The target is a glyoxalase/fosfomycin resistance/dioxygenase domain-containing protein from Lewinellaceae.

Target sequence: MTESTINPAMATRWIEIPVSDFDRGKQFYEQVFQTDIEVIELGDLRMGTFKDSSVAICHHPQFYFPAKEGMIVYFKAAEDMEAMQNRVVAAGGEILIPWRVISPEQGSMALFLDSEGNRVGVRS

Starting nanobody, numbered sequentially along the chain: QVQLQESGGGLVQPGGSLRLSCAASGTDSNFLAAGWYRQAPGKERELVASIMSNGITAYAESVEGRFTISRDNVKNTLYLQMNSLKPEDTAMYYCRDFVTKSWGQGTQVTVSS

Predicted structure:
Amino acid sequence: MTESTINPAMATRWIEIPVSDFDRGKQFYEQVFQTDIEVIELGDLRMGTFKDSSVAICHHPQFYFPAKEGMIVYFKAAEDMEAMQNRVVAAGGEILIPWRVISPEQGSMALFLDSEGNRVGVRS
Amino acid sequence: QVQLQESGGGLVQPGGSLRLSCAASGTDSNFLAAGWYRQAPGKERELVASIMSNGITAYAESVEGRFTISRDNVKNTLYLQMNSLKPEDTAMYYCRDFVTKSWGQGTQVTVSS
């Protein structure tokens, strides 16, 4: 019998979140996730890396385009999701699915639009 | 933790060329997003070349057209090809993996006649 384990080939290595307005996107993610973003820029590229993670917001006029449809990343939910959802709205995002229970086995989730128009989720 | 090691530096005359290499040890580093920095004595470290996951590259104005960043996913190595070297390129050169936020130890490039 083979135990179910995390397949190393399926482990997440890097996530890039496209932003059309870098400063707006940086402020949104810093406010909503209460974290600091390090800025790396050269030429037309502006990239913001999240502290202690393999996630970045990325701006380049020819290669990074926010979109409502497509892949959705689910981050870990905050301890106070009412507060987090308020921060989403205050920072220029939109709640699409308010924090809700999926099931006892699956936990809870919320879905929102970031300031750039990407769909972003959180889960317990 | 990822440990990065640069090589390929040295003493070269103006107009010459060098190829820097940066190898990652002991981890799954693959330079998905990475860059080369340099630091001349008494100056701040500056980013001079970058390469992103989608292959787009960018260069500081002072090196554009002379330097080329690349990576080899089979060898798990980041490169900086440096052509038409000038005395102003004299510096310690460092690679950085933006994903792991790791730095190399540096390799000295000295351009003098």

All structures and outcomes here are computed predictions, and none has been confirmed by experiment.

The first design mutates the binder's aspartate 28 to glycine, serine 29 to alanine and isoleucine 56 to alanine. In the baseline, Asp28 makes a backbone hydrogen bond to target Arg13, Ser29 has no steady partner, and Ile56 rests against target His60 and Phe63. The design ranks worse. Gly28 and Ala29 make no lasting contact, and Ala56 reaches only Phe63, so a smaller interface is the likely cost.

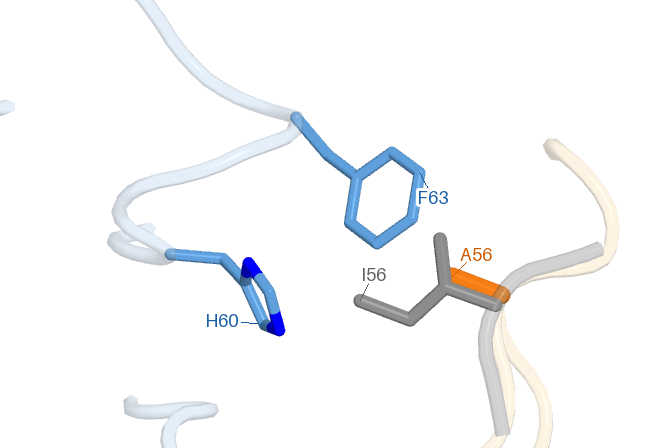
Isoleucine 56 to alanine beside target His60 and Phe63, with the old side chain gray, the new one orange and target residues blue. Here and below, any dashes link polar atoms that lie close in one sampled model; the description keeps to bonds found in a majority of the models.

Next come serine 50 to histidine, isoleucine 56 to threonine and phenylalanine 98 to lysine. Ser50 grazes target Leu42 and Leu45, while Phe98 lies on target Ile40 and Met47. This design ranks far lower and has no reliable pose. Placing a charge against two nonpolar side chains is one plausible cause.

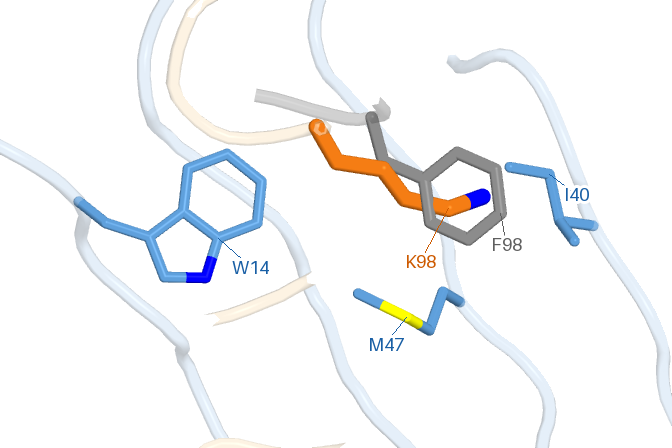
Phenylalanine 98 to lysine near target Trp14, Ile40 and Met47.

Another design changes serine 53 to lysine, isoleucine 56 to tyrosine and alanine 58 to valine. The binder's Ser53 hydrogen-bonds to target Glu16, and Ala58 touches target Leu42. It comes out far behind in the prediction, without a dependable pose. Three larger side chains may crowd this part of CDR2.

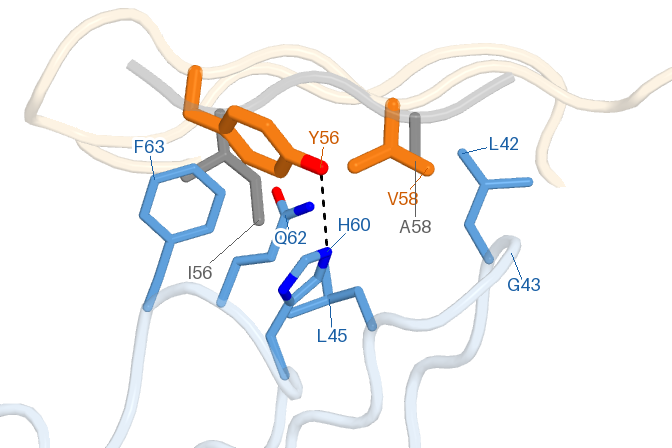
Isoleucine 56 to tyrosine and alanine 58 to valine, with target Leu42, His60 and Phe63.

Aspartate 28 to glycine and isoleucine 56 to alanine return, now with asparagine 30 to glycine, at a residue that brushes target Arg13. The combination is expected to hurt. The binder's Asn54 gains contact with target Phe63, but the Arg13 hydrogen bond and the His60 packing disappear again, which may outweigh that gain.

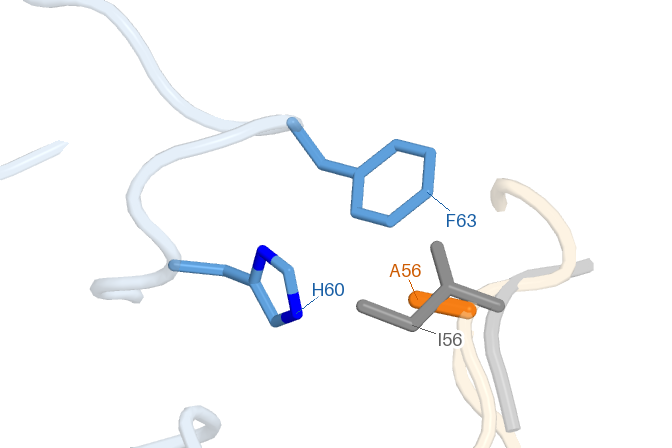
Isoleucine 56 to alanine beside target His60 and Phe63.

Leucine 32 to tyrosine is combined with serine 53 to asparagine and isoleucine 56 to valine. Leu32 only skims target Arg13 and Trp14. The result ranks lower. Tyr32 packs against Arg13, but Asn53 trades the Glu16 bond for contact with Trp14, and Val56 misses His60. Even one carbon less at position 56 may leave the side chain too short.

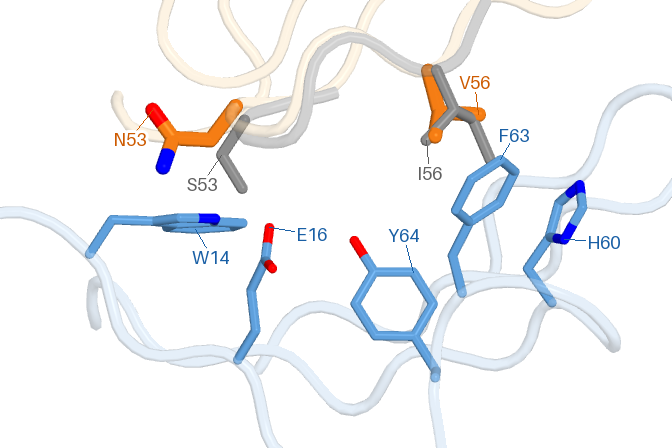
Isoleucine 56 to valine and serine 53 to asparagine, with target Trp14, Glu16, His60 and Phe63.

The following mutations are methionine 52 to valine, tyrosine 59 to alanine and phenylalanine 98 to isoleucine. Met52 covers target Leu45 and Met47, and Tyr59 makes glancing contact with target Leu42. The design ranks worse. Val52 keeps both partners, but Ile98 loses Met47, and the binder's Lys101 drops its bond to the backbone of target Ser53. Isoleucine probably covers less of the nonpolar surface than the ring does.

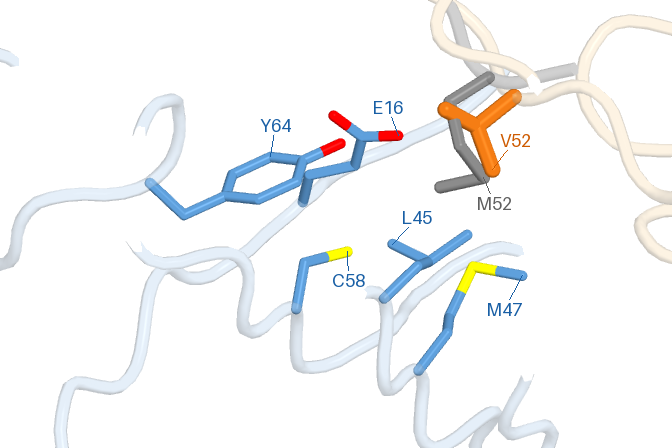
Methionine 52 to valine among target Glu16, Leu45, Met47, Cys58 and Tyr64.

Serine 53 to asparagine is now paired with alanine 58 to glycine and arginine 96 to lysine. Arg96 forms a salt bridge with target Glu38. This design falls far behind in the prediction. Lys96 keeps the bridge and the binder's Asn54 picks up target Phe63, while Asn53 and Gly58 hardly reach Glu16 and Leu42. These modest changes do not fully explain the drop.

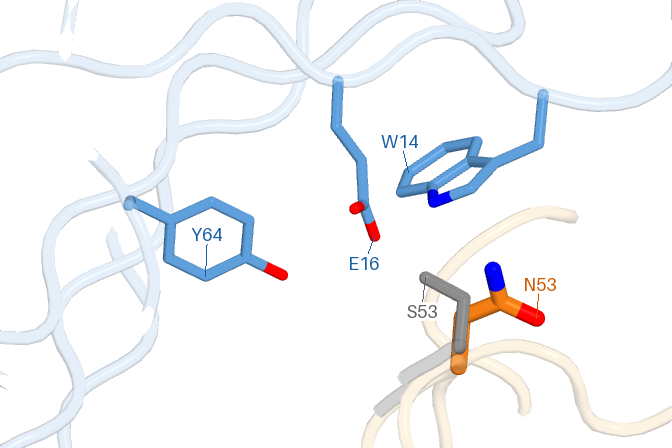
Serine 53 to asparagine near target Trp14, Glu16 and Tyr64.

Leucine 32 to tyrosine appears again, with serine 50 to threonine and alanine 58 to aspartate. Leu32 and Ser50 touch the target lightly, and Ala58 meets only Leu42. The design ranks better and becomes the baseline. Tyr32 lies against target Arg13 and Trp14, Thr50 against Leu42 and Leu45, and Asn54 against Phe63. Asp58 packs with target Leu42 and Gly43 and hydrogen-bonds to His60 and the Asp44 backbone. The added contacts seem to outweigh repulsion from Asp44, although no mutation can be credited alone.

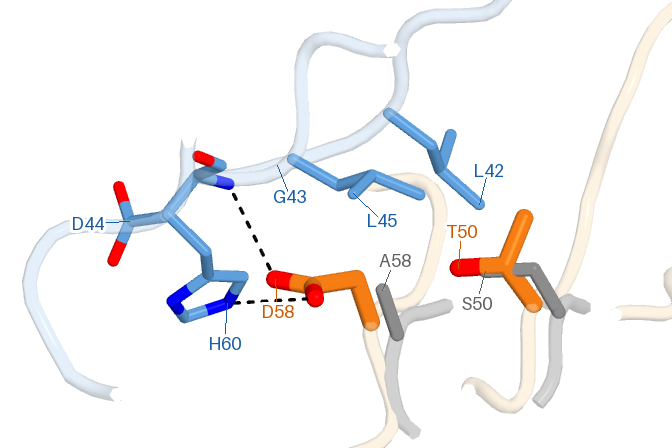
Alanine 58 to aspartate and serine 50 to threonine, with target Leu42, Gly43, Asp44, Leu45 and His60.

On this baseline, the mutations are aspartate 58 to valine, valine 99 to tyrosine and lysine 101 to tyrosine. Val99 sits on target Trp14, and Lys101 bonds to the backbone of target Ser53. The design ranks far worse. Both tyrosines find new partners, but Val58 gives up aspartate's hydrogen bonds, and the binder's Asn54 and Ile56 lose Phe63 and His60, respectively. A loosened CDR2 may be responsible.

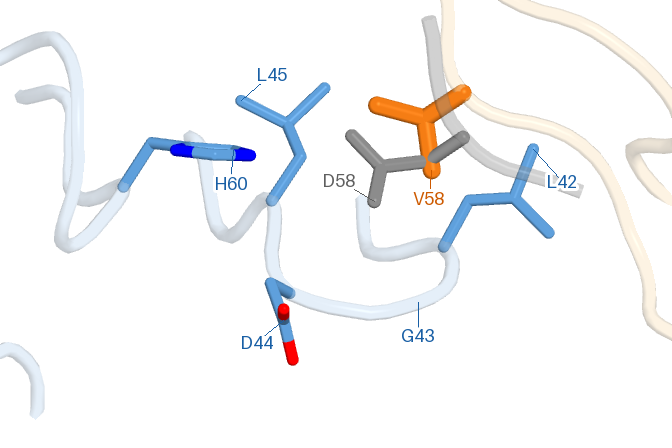
Aspartate 58 to valine beside target Leu42, Gly43, Asp44, Leu45 and His60.

Threonine 50 to arginine, serine 53 to glutamate and valine 99 to isoleucine alter residues that meet the target's two leucines, Glu16 and Trp14, respectively. Together they are expected to hurt badly, and no trustworthy pose emerges. Arginine probably suits the leucines poorly, and glutamate could repel Glu16.

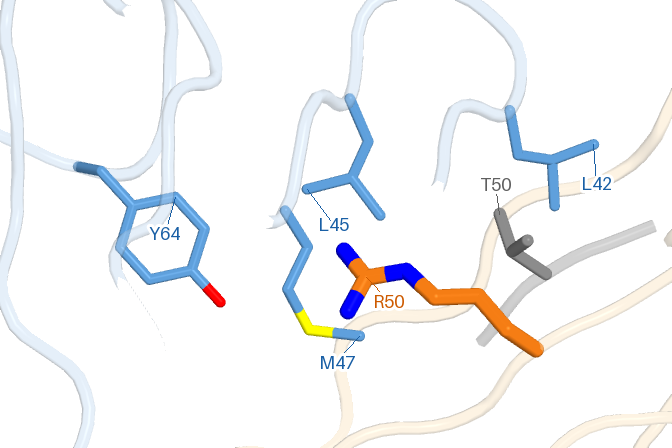
Threonine 50 to arginine near target Leu42, Leu45, Met47 and Tyr64.

The next design takes aspartate 28 to threonine, aspartate 58 to leucine and phenylalanine 98 to proline. Asp28 now only grazes target Arg13, while the other two keep the contacts described above. It ranks far lower. Leu58 packs against target Leu42 and Leu45 without hydrogen bonds, Pro98 meets Trp14 instead of Ile40 and Met47, and the binder's Met52 shifts from Met47 to Phe63 and Tyr64. The nonpolar core appears to be disrupted.

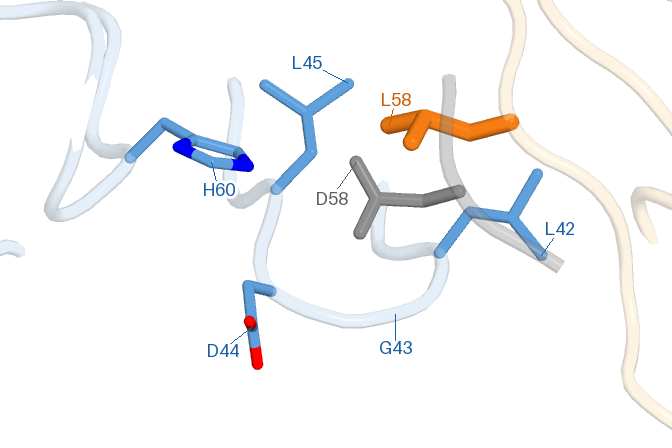
Aspartate 58 to leucine beside target Leu42, Gly43, Asp44, Leu45 and His60.

Tyrosine 59 to alanine, arginine 96 to leucine and valine 99 to isoleucine follow. Tyr59 brushes target Leu42 and Gly43, Arg96 pairs with Glu38, and Val99 touches Trp14. The design comes out far behind in the prediction. Ile99 retains Trp14, but Leu96 has no steady partner, making the lost salt bridge a likely contributor.

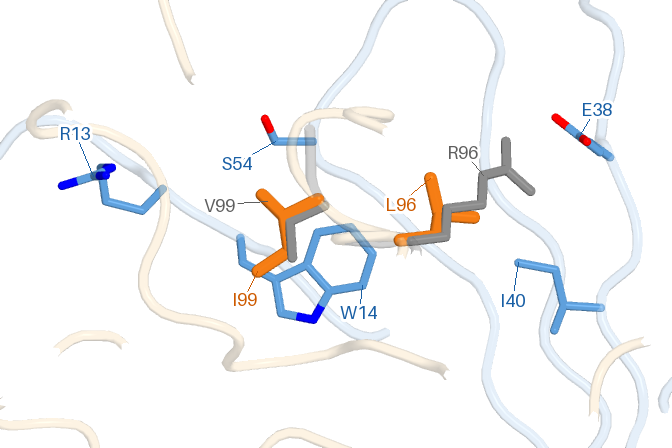
Valine 99 to isoleucine and arginine 96 to leucine, with target Arg13, Trp14, Glu38 and Ile40.

Another set is tyrosine 32 to phenylalanine, asparagine 54 to glutamate and phenylalanine 98 to valine. The old residues contact the target at Arg13 and Trp14, at Phe63, and at Ile40 and Met47, respectively. This design ranks far worse, with an uncertain pose. Valine may be too small at position 98, or glutamate ill suited to Phe63.

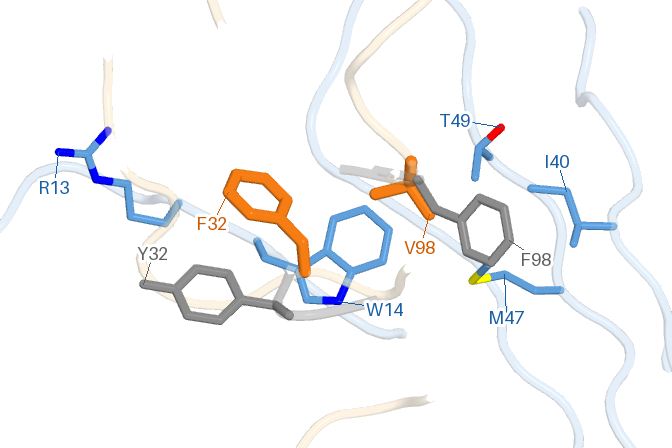
Phenylalanine 98 to valine and tyrosine 32 to phenylalanine, laid onto the baseline pose near target Arg13, Trp14, Ile40 and Met47.

Aspartate 28 to threonine is then joined by tyrosine 32 to aspartate and tyrosine 59 to histidine. Of the old residues, only Tyr32 makes substantial contact, with target Arg13 and Trp14. The design ranks higher, and all three mutations enter the baseline. Asp32 forms a salt bridge with Arg13 and still touches Trp14, while Thr28 and His59 contact little or nothing. The binder's Asn30 gains Arg13 and Val99 gains target Ser54, though the Glu16 bond is lost. Charge pairing is the likeliest source of the improvement.

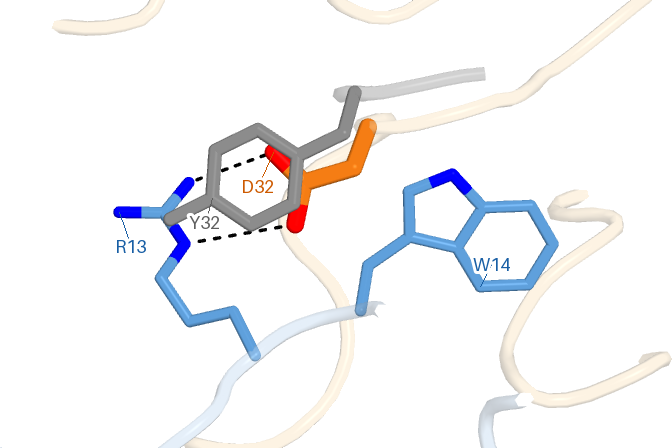
Tyrosine 32 to aspartate beside target Arg13 and Trp14.

From there, the mutations are asparagine 30 to lysine, threonine 50 to phenylalanine and aspartate 58 to phenylalanine. Asn30 touches target Arg13, Thr50 the leucines, and Asp58 bonds to Asp44 and His60. The design ranks far lower. Both rings pack widely, but the hydrogen bonds at 58 vanish and the binder's Met52, Asn54 and Ile56 each lose a partner. The rings probably displace their neighbors, and Lys30 may repel Arg13.

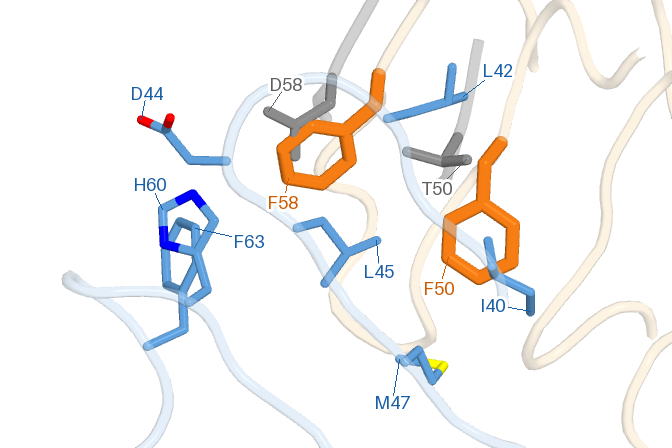
Aspartate 58 to phenylalanine and threonine 50 to phenylalanine, with target Ile40, Leu42, Leu45, Met47, His60 and Phe63.

Isoleucine 56 to serine, phenylalanine 98 to histidine and lysine 101 to tyrosine come next. Ile56 and Phe98 hold their usual partners, and Lys101 bonds to the backbone of target Phe50 and Ser53. The combination is expected to hurt considerably. His98 and Tyr101 make new hydrogen bonds around target Glu38 and Thr49, but Ser56 loses steady contact and His98 leaves Met47. The polar gains apparently cannot replace the lost packing.

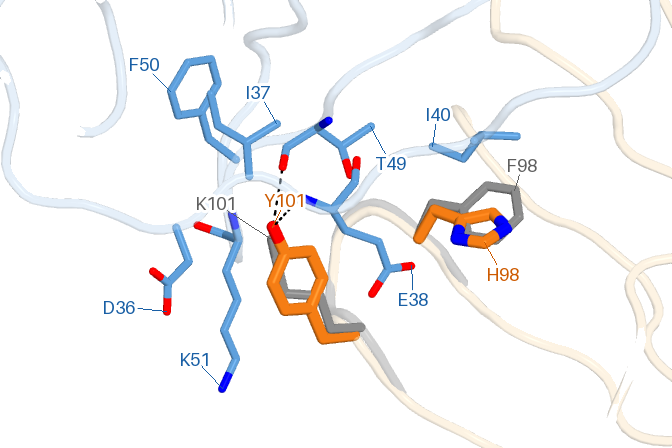
Lysine 101 to tyrosine and phenylalanine 98 to histidine near target Glu38, Ile40, Thr49, Phe50 and Lys51, with the old binder laid onto the new pose.

Alanine 33 to leucine, asparagine 54 to valine and arginine 96 to asparagine change residues facing target Trp14, Phe63 and Glu38, respectively. The design ranks far worse and yields no convincing pose. Leucine may crowd Trp14, and neutral asparagine cannot form the salt bridge.

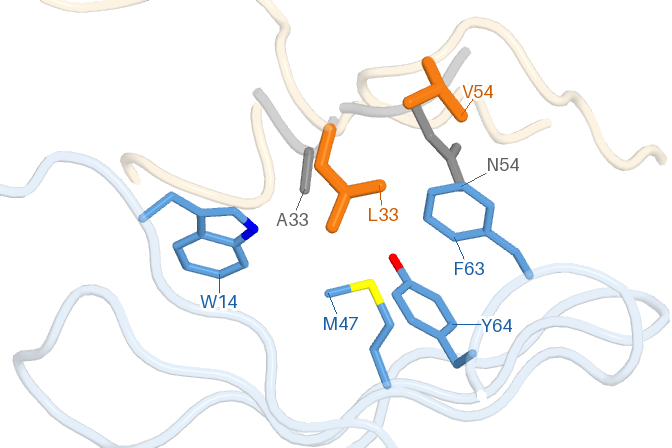
Alanine 33 to leucine and asparagine 54 to valine, with target Trp14, Met47, Phe63 and Tyr64.

The best design overall carries Thr28, Asp32, Thr50, Asp58 and His59. It ranks far better than the start, with a confidently predicted interface.

Final sequence: QVQLQESGGGLVQPGGSLRLSCAASGTTSNFDAAGWYRQAPGKERELVATIMSNGITDHAESVEGRFTISRDNVKNTLYLQMNSLKPEDTAMYYCRDFVTKSWGQGTQVTVSS

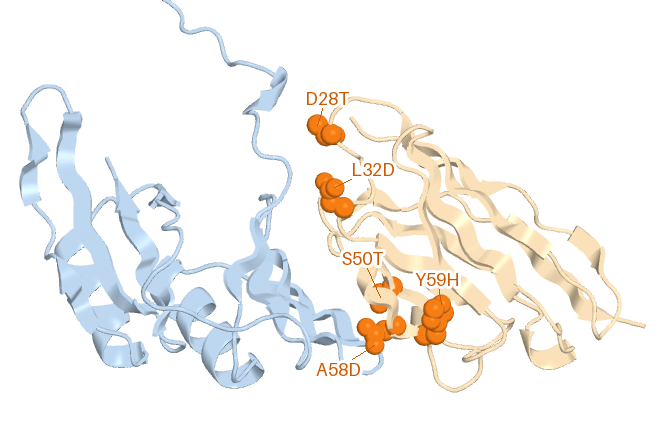
The final complex, with the target pale blue, the binder pale orange and side chains that differ from the start as orange spheres.

The predictions favor a binder that covers the target's nonpolar strand residues Ile40, Leu42, Leu45 and Met47, here with framework Leu47, a compact Thr50, Met52 and aromatic Phe98. The binder's Asn54 and Ile56 meet target Phe63, with isoleucine also reaching His60, while small Ala33 and Val99 rest on Trp14.

Around this core, the favored polar partners are Asp32 for target Arg13, Arg96 for Glu38, Asp58 for His60 and the Asp44 backbone, and Lys101 for the backbone of Phe50 and Ser53. The predictions argue against replacing Ile56 or Phe98, putting bulk at 50, making 58 nonpolar or removing the charge at 96. Because every design changes three residues together, these single-position preferences remain inferences.